Student: The target is L-rhamnose mutarotase from Pseudoalteromonas rubra: MKSYGFSINFKDDASREHYEALHRDVWPEVKDAFEKMGIKSMQLFHMPPLKLFMYIEADERLVIERDFKQYVNIGPKVKEWDELCGGLLQRLENNQGVTDWLPMEKIYAYDRRDHRVEF

The starting binder is an antibody Fv: VH: EVQLVESGGGLIQPGGSLRLSCSASEFTISSYDMTWVRQAPGKGLEWVSIIKNDGDTYYADSVKGRFSISRDDSRNTLYLQMNSLRAEDTAVYYCARLYVGRMFGPGVRTIEIWGQGTMVTVSS VL: QSALTQPPSASGSPGQSVTISCTGTRSDVLEKNFVSWYQQHPGKAPKLIISEDDVRPSGVPARFSGSKSGNRASLTVSGLQTEDEADYYCSSYDSSLNRNVFGTGTKVTVL

The predicted pose of the binder on its target:
């Protein structure tokens, strides 16, 4: 099981509200795509005013660089969702290219399954 | 279906002005980076201008100071104002949408949706 | 001056493979940025056939493939068919200049 953290900003507050509303009822096709990619858990965190954090846990099937490029080809509803949600995010331009989802460094992991605690 | 439809092309004399319009259907134009690309008869594709979803604008050196890209979010329409037109501005002008909306991983700026083009001829 | 250079033409017989190169005139253009490939038939708008170096959009035939290494990208059309006769352009978004750039274009002829 591997875990990954990413951060980005919402485009503006109206975009944040729309993004959050969409995630109250994520489309079945999108959740099916998560399963096909080997994603086991996904959590999104809003830090006011506009910061978005994504935490994912996945098995060995997920290859970030490959699958984040190609998942839109899983189906037309997945591509539609990607365009809809992604259009609500701020994209920063600098010398590194067009993306501004920033990968976060994992510095610690506690897994109760690896350290059983009797209560 | 997602569509871009350009209009406003035509014949104009050198030094003249022309405004191209691009109507978008089935998507919100302000959620995307939008661009104009032109193609002179028998020549290759040439990028002209971009307006980003945050409103920032950039121009090719050949048109900077003469052309202005804009959008009207209430009409869901992209514009290209072309002033001080020259014979070398003769081209088919395409309106296009960049794919910017990636939910996972790095965003991209790949031109995915093209309009049909509108012809601008600058001639005496 | 074009930021991306392509051969002006390429040809092949039906069933053969054709490979088109695309090289950045600055050494870091394609190293730092994704490349995309467009097909344009006469009188038609360009159509995206490869994005993000090697991703084939839905509906594009599997005989189209892309690759990139360093500052050089390639489009390969395998199993060449008569309808593949078209102009092909590579393109990239140069984030340091905030602009899309296009290759010089390659006319593919099916013999």
């Amino acid at each position: 099981m591997k875990s990954y953290g990413f951060s980005i900003n919402f485009k503006d507050d109206a975009s944040r509200e729309h993004y959050e509303a969409l995630h109250r009822d994520v489309w079945p096709e999108v959740k099916d795509a998560f399963e096909k990619m080997g994603i086991k858990s996904m959590q999104l965190f809003h830090m006011p005013p506009l910061k978005l954090f994504m935490y994912i846990e996945a098995d060995e099937r997920l290859v970030i660089e490959r699958d984040f490029k190609q998942y839109v080809n899983i189906g037309p509803k997945v591509k539609e969702w990607d365009e809809l949600c992604g259009g609500l995010l701020q994209r920063l331009e600098n010398n590194q290219g067009v993306t501004d989802w920033l990968p976060m460094e994992k510095i610690y992991a506690y897994d109760r399954r690896d350290h059983r605690v009797e209560f | 279906e997602v569509q871009l439809v350009e209009s406003g092309g035509g014949l104009i004399q050198p030094g003249g002005s022309l405004r191209l319009s691009c109507s978008a259907s089935e998507f919100t134009i302000s959620s995307y980076d939008m661009t104009w690309v032109r193609q002179a008869p028998g020549k290759g594709l040439e990028w002209v201008s971009i307006i980003k979803n945050d409103g920032d604008t950039y121009y090719a050196d050949s048109v900077k100071g003469r052309f202005s890209i804009s959008r009207d979010d209430s009409r869901n329409t992209l514009y290209l104002q072309m002033n001080s037109l020259r014979a070398e501005d003769t081209a088919v002008y395409y309106c296009a949408r960049l794919y910017v909306g990636r939910m996972f991983g790095p965003g991209v700026r790949t031109i995915e949706i093209w309009g049909q083009g509108t012809m601008v001829t600058v001639s005496s | 001056q074009s930021a991306l250079t392509q051969p002006p033409s390429a040809s092949g017989s039906p069933g053969q493979s054709v490979t088109i190169s695309c090289t950045g005139t600055r050494s870091d253009v394609l190293e730092k940025n994704f490349v995309s490939w467009y097909q344009q038939h006469p009188g038609k708008a360009p159509k995206l056939i490869i994005s993000e170096d090697d991703v084939r959009p839905s509906g594009v035939p599997a005989r189209f493939s892309g690759s990139k290494s360093g500052n050089r990208a390639s489009l390969t059309v395998s199993g060449l068919q008569t309808e593949d006769e078209a102009d092909y352009y590579c393109s990239s978004y140069d984030s340091s200049l905030n602009r899309n750039v296009f290759g010089t274009g390659t006319k593919v002829t099916v013999l």

What does the site look like?

Tutor: It combines helical residues, including target Phe68, Lys69, Tyr71, Asp82 and Glu83, with Met54 on a strand and loop residues from Leu89 to Trp101. Binder residues are marked HC (heavy chain) or LC (light chain), numbered sequentially along each. All structures and outcomes here are computed, not measured, and real binding may differ.

Student: The first step is LC F34V, in CDR-L1. What happens?

Tutor: It is predicted to be neutral, so the starting design remains the current lead. With either the aromatic ring or the smaller valine, the antibody cannot be placed reliably on the target.

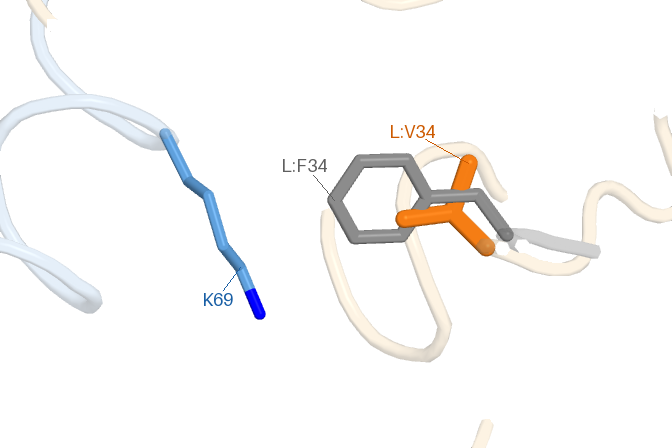
LC F34V with target Lys69, showing the old side chain in gray, the new in orange and the target in blue. These views use one predicted model apiece and draw its polar contacts as dashes; the text counts only contacts that most of the models share.

Student: What about HC V100M, G107W and E112Q, in CDR-H3?

Tutor: The combination is computed to be unfavorable. It enlarges two side chains and removes a charge, but the placement stays uncertain, so contacts cannot explain why.

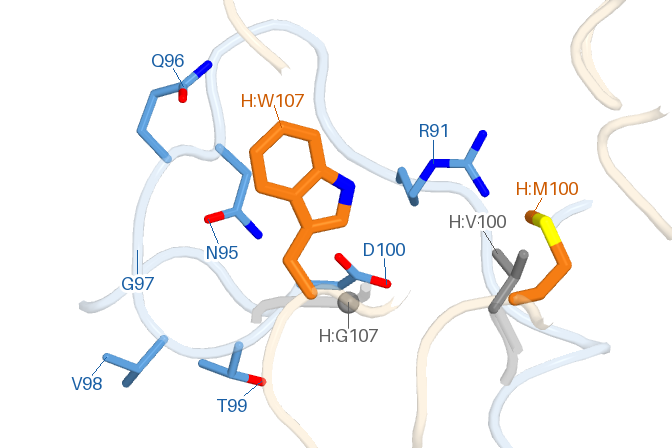
HC G107W and V100M with target Arg91 and Asn95 through Asp100.

Student: And HC P106G and G107W with LC N100E?

Tutor: That underperforms in silico. CDR-H3 trades a proline for glycine and gains a large ring, and CDR-L3 gains an acid, yet no dependable binding mode emerges.

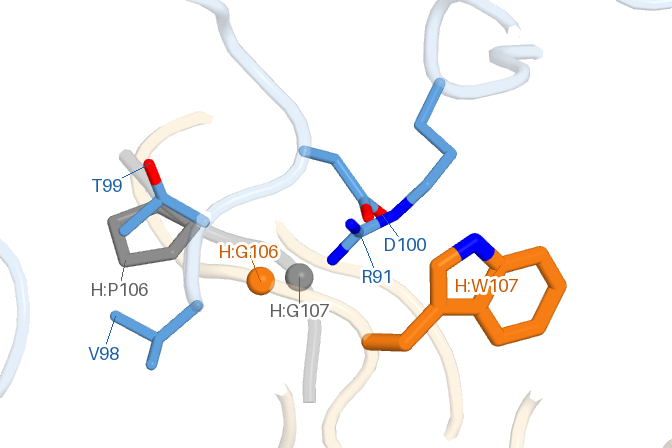
HC G107W and P106G with target Arg91, Val98, Thr99 and Asp100.

Student: How do HC R109H and E112I fare with LC N98Q?

Tutor: The predicted effect is negative. Two charged CDR-H3 residues are replaced and a CDR-L3 amide lengthened, with no trustworthy interface to interpret.

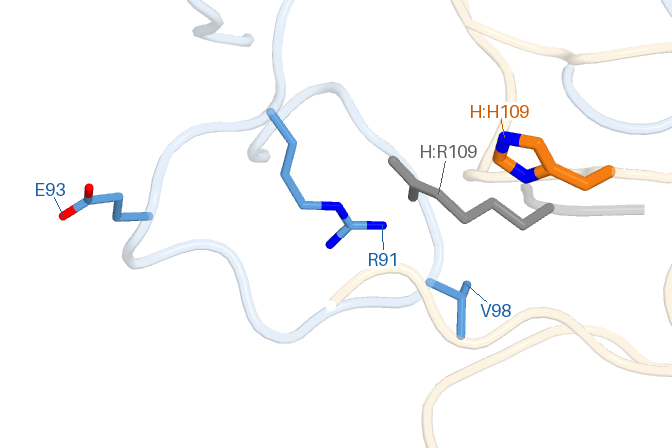
HC R109H with target Arg91, Glu93 and Val98.

Student: What comes of HC Y32N, in CDR-H1, with HC Y99N and R102I, in CDR-H3?

Tutor: Predicted binding is weaker. Two aromatic rings become small amides and an arginine turns hydrophobic. The orientation is still unresolved, and the starting design stays the current lead.

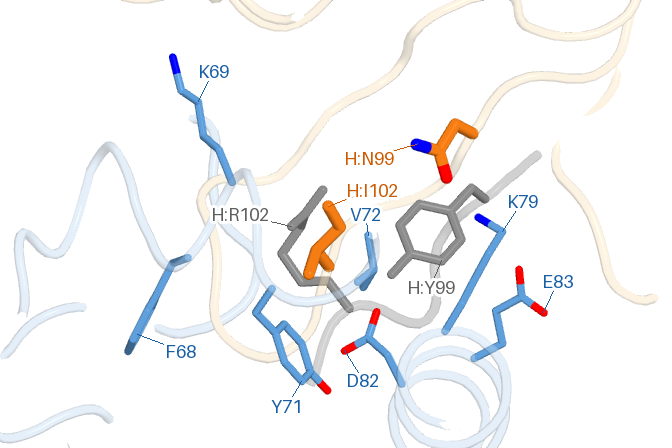
HC R102I and Y99N with target Phe68, Tyr71, Lys79, Asp82 and Glu83.

Student: What does HC S31E, in CDR-H1, do?

Tutor: It is predicted to be neutral and is not kept. Replacing a small hydroxyl side chain with an acid leaves the placement uncertain.

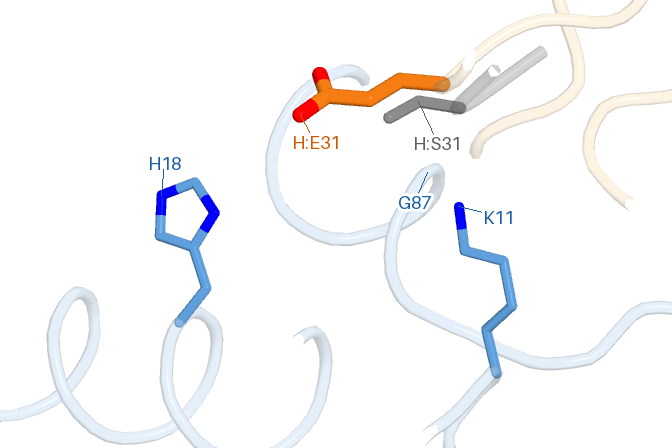
HC S31E with target Lys11, His18 and Gly87.

Student: What about HC R102G and G107L with LC K32Y?

Tutor: This outperforms the starting design in silico by a wide margin and becomes the current lead, with all three substitutions carried forward. The antibody now has a well-defined position. The backbone of HC Gly102 hydrogen-bonds to target Asp82 and Arg91, while HC Leu107 lies against target Arg91 and Glu93. In CDR-L1, LC Tyr32 rests on target Gln96 and shares a main-chain hydrogen bond with target Gly97.

Glycine may let CDR-H3 approach closely, and leucine can cover the nonpolar stems of charged side chains. The substitutions arrive together, however, so none earns the credit alone.

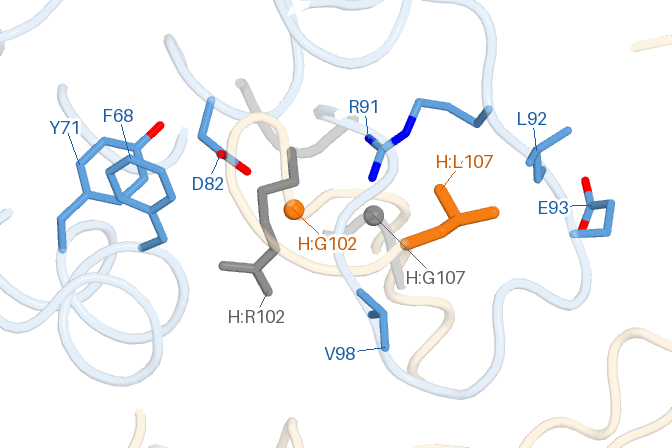
HC R102G and G107L with target Asp82, Arg91 and Glu93.

Student: How does HC K52Y, in CDR-H2, fare on that background?

Tutor: It is predicted to be strongly deleterious. HC Lys52 only grazes target Glu93, yet with tyrosine the complex loses its defined arrangement. Lost charge attraction or added bulk might matter, but so faint a contact hardly explains it.

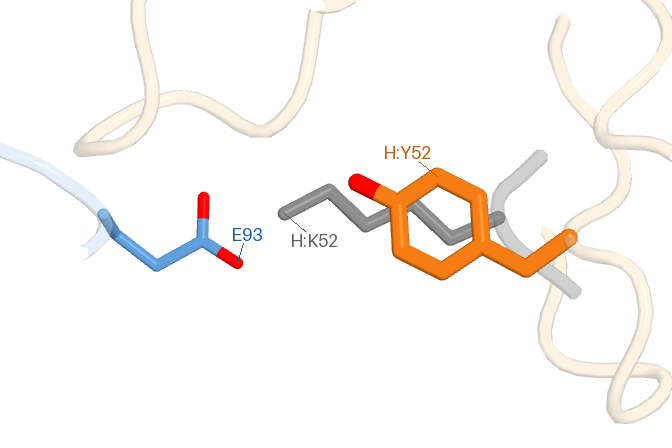
HC K52Y with target Glu93.

Student: The next step is HC G102D. What does it do?

Tutor: Predicted binding is much weaker. Where glycine bonds through its backbone alone, the aspartate hydrogen-bonds to target Tyr19 and Trp101 and contacts Cys85 and Leu89, but the antibody shifts. Despite gains elsewhere, HC Met103 loses its contact with target Cys85 and its backbone bond to Trp101, and HC Phe104 leaves target Met54. Making room for a side chain here seems to dislodge the neighbors.

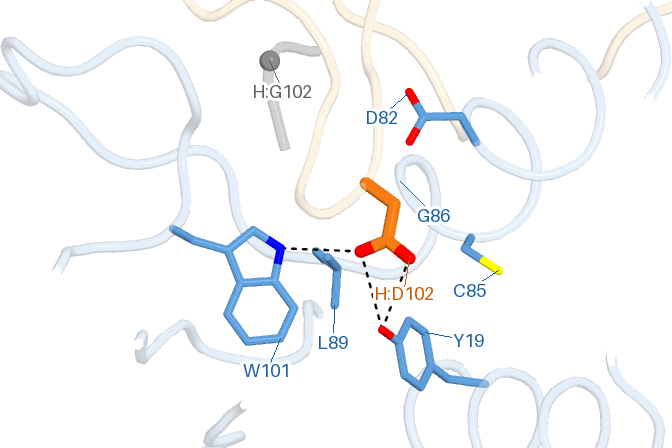
HC G102D, with the old binder overlaid on the new pose, beside target Tyr19, Asp82, Cys85 and Trp101.

Student: And LC D54P, in CDR-L2?

Tutor: It is computed to be highly unfavorable. LC Asp54 forms a salt bridge with target Lys69, whereas the proline variant has no reliable placement. Proline removes the charge and constrains the backbone, and either could be responsible.

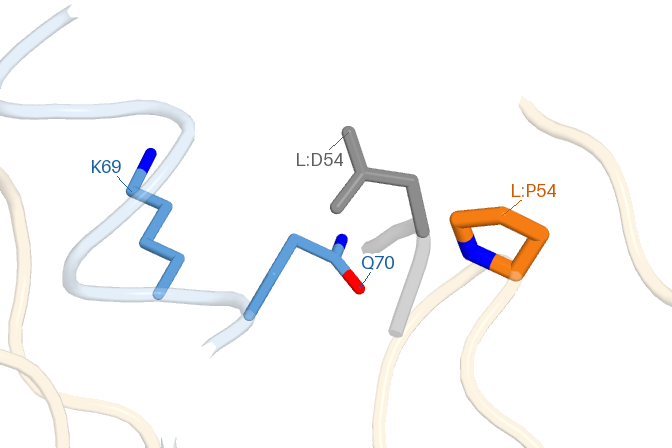
LC D54P with target Lys69 and Gln70.

Student: How about HC Y32K, in CDR-H1?

Tutor: It is predicted to be beneficial and joins the current lead. Tyrosine only brushes target Glu83, while lysine forms a salt bridge with it, so complementing the charge probably helps. HC Gly105 also gains a backbone hydrogen bond to target Thr99, LC Glu52 settles against target Lys69, and LC Asp54 hydrogen-bonds to target Gln70.

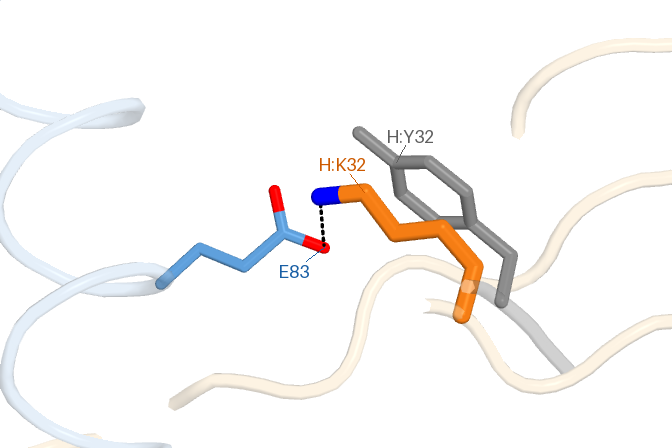
HC Y32K with target Glu83.

Student: What does HC R109H do on its own?

Tutor: It underperforms the current lead in silico. The arginine's salt bridge with target Glu93 dwindles to a glancing contact. Histidine is shorter and mostly uncharged, and new contacts elsewhere apparently fail to compensate.

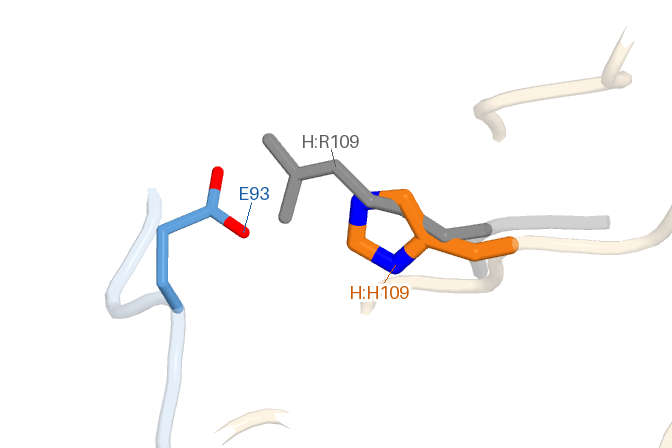
HC R109H with target Glu93.

Student: And HC F104L, in CDR-H3?

Tutor: The predicted effect is negative. Phenylalanine nestles among target Met54, Phe68, Tyr71 and Trp101. Leucine no longer reaches Trp101, suggesting that this hydrophobic pocket prefers the larger, aromatic side chain. Some polar links also disappear, including the salt bridge that HC Lys52 makes with target Glu93 in the current lead.

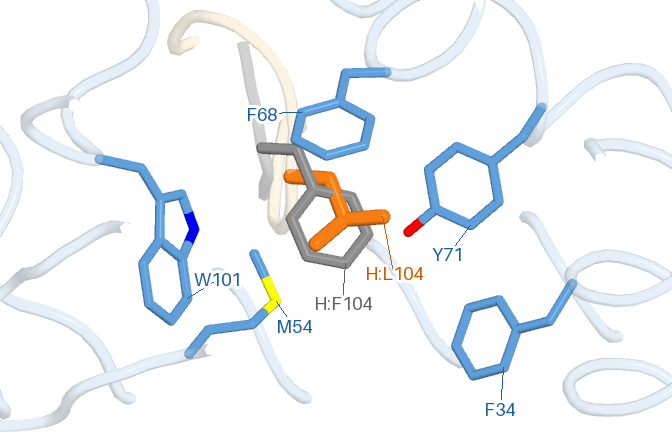
HC F104L with target Met54, Phe68, Tyr71 and Trp101.

Student: What about HC K32H and E112Q with LC E52W?

Tutor: Together they are predicted to be strongly deleterious. At HC position 32, the salt bridge to target Glu83 becomes a hydrogen bond. At HC position 112, the salt bridge to target Lys79 gives way to simple packing. LC Trp52 lies against target Lys69 and Val72 but lacks the former backbone bond to Lys69. Lost charge pairing is a plausible cause, though no single substitution can be blamed.

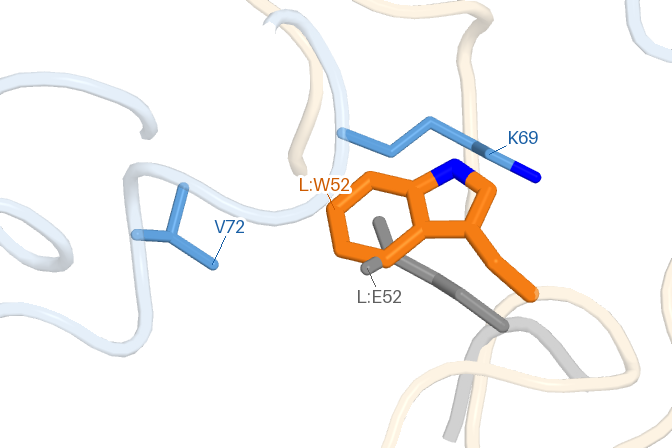
LC E52W with target Lys69 and Val72.

Student: Which design is best overall?

Tutor: The one carrying HC Y32K, R102G and G107L with LC K32Y, whose predicted binding is far stronger than the starting design's: VH: EVQLVESGGGLIQPGGSLRLSCSASEFTISSKDMTWVRQAPGKGLEWVSIIKNDGDTYYADSVKGRFSISRDDSRNTLYLQMNSLRAEDTAVYYCARLYVGGMFGPLVRTIEIWGQGTMVTVSS VL: QSALTQPPSASGSPGQSVTISCTGTRSDVLEYNFVSWYQQHPGKAPKLIISEDDVRPSGVPARFSGSKSGNRASLTVSGLQTEDEADYYCSSYDSSLNRNVFGTGTKVTVL

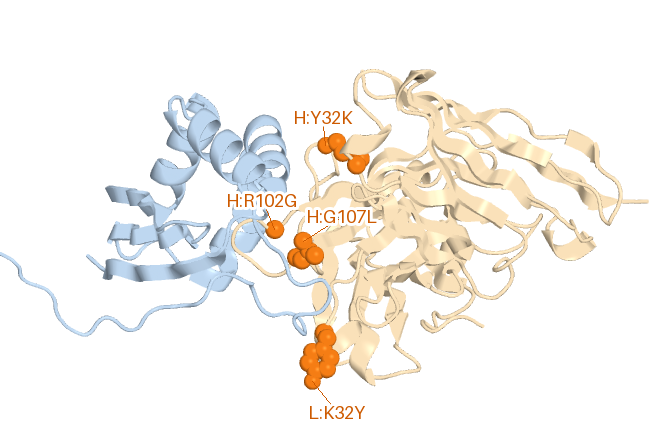
The final complex, with the target pale blue, the binder pale orange and the substituted side chains as orange spheres.

Student: What does this target want from a binder?

Tutor: The predictions favor a CDR-H3 whose backbone lies close to target Asp82 and Arg91, with glycine at HC 102, an aromatic ring at HC 104 and, less certainly, leucine at HC 107 and tyrosine at LC 32. Around it they favor complementary charges: HC Lys32 for target Glu83, HC Lys52 and Arg109 for target Glu93, HC Glu112 for target Lys79, and LC Asp54 for target Lys69. They disfavor aspartate at HC 102, a smaller side chain at HC 104, and giving up those charge pairs.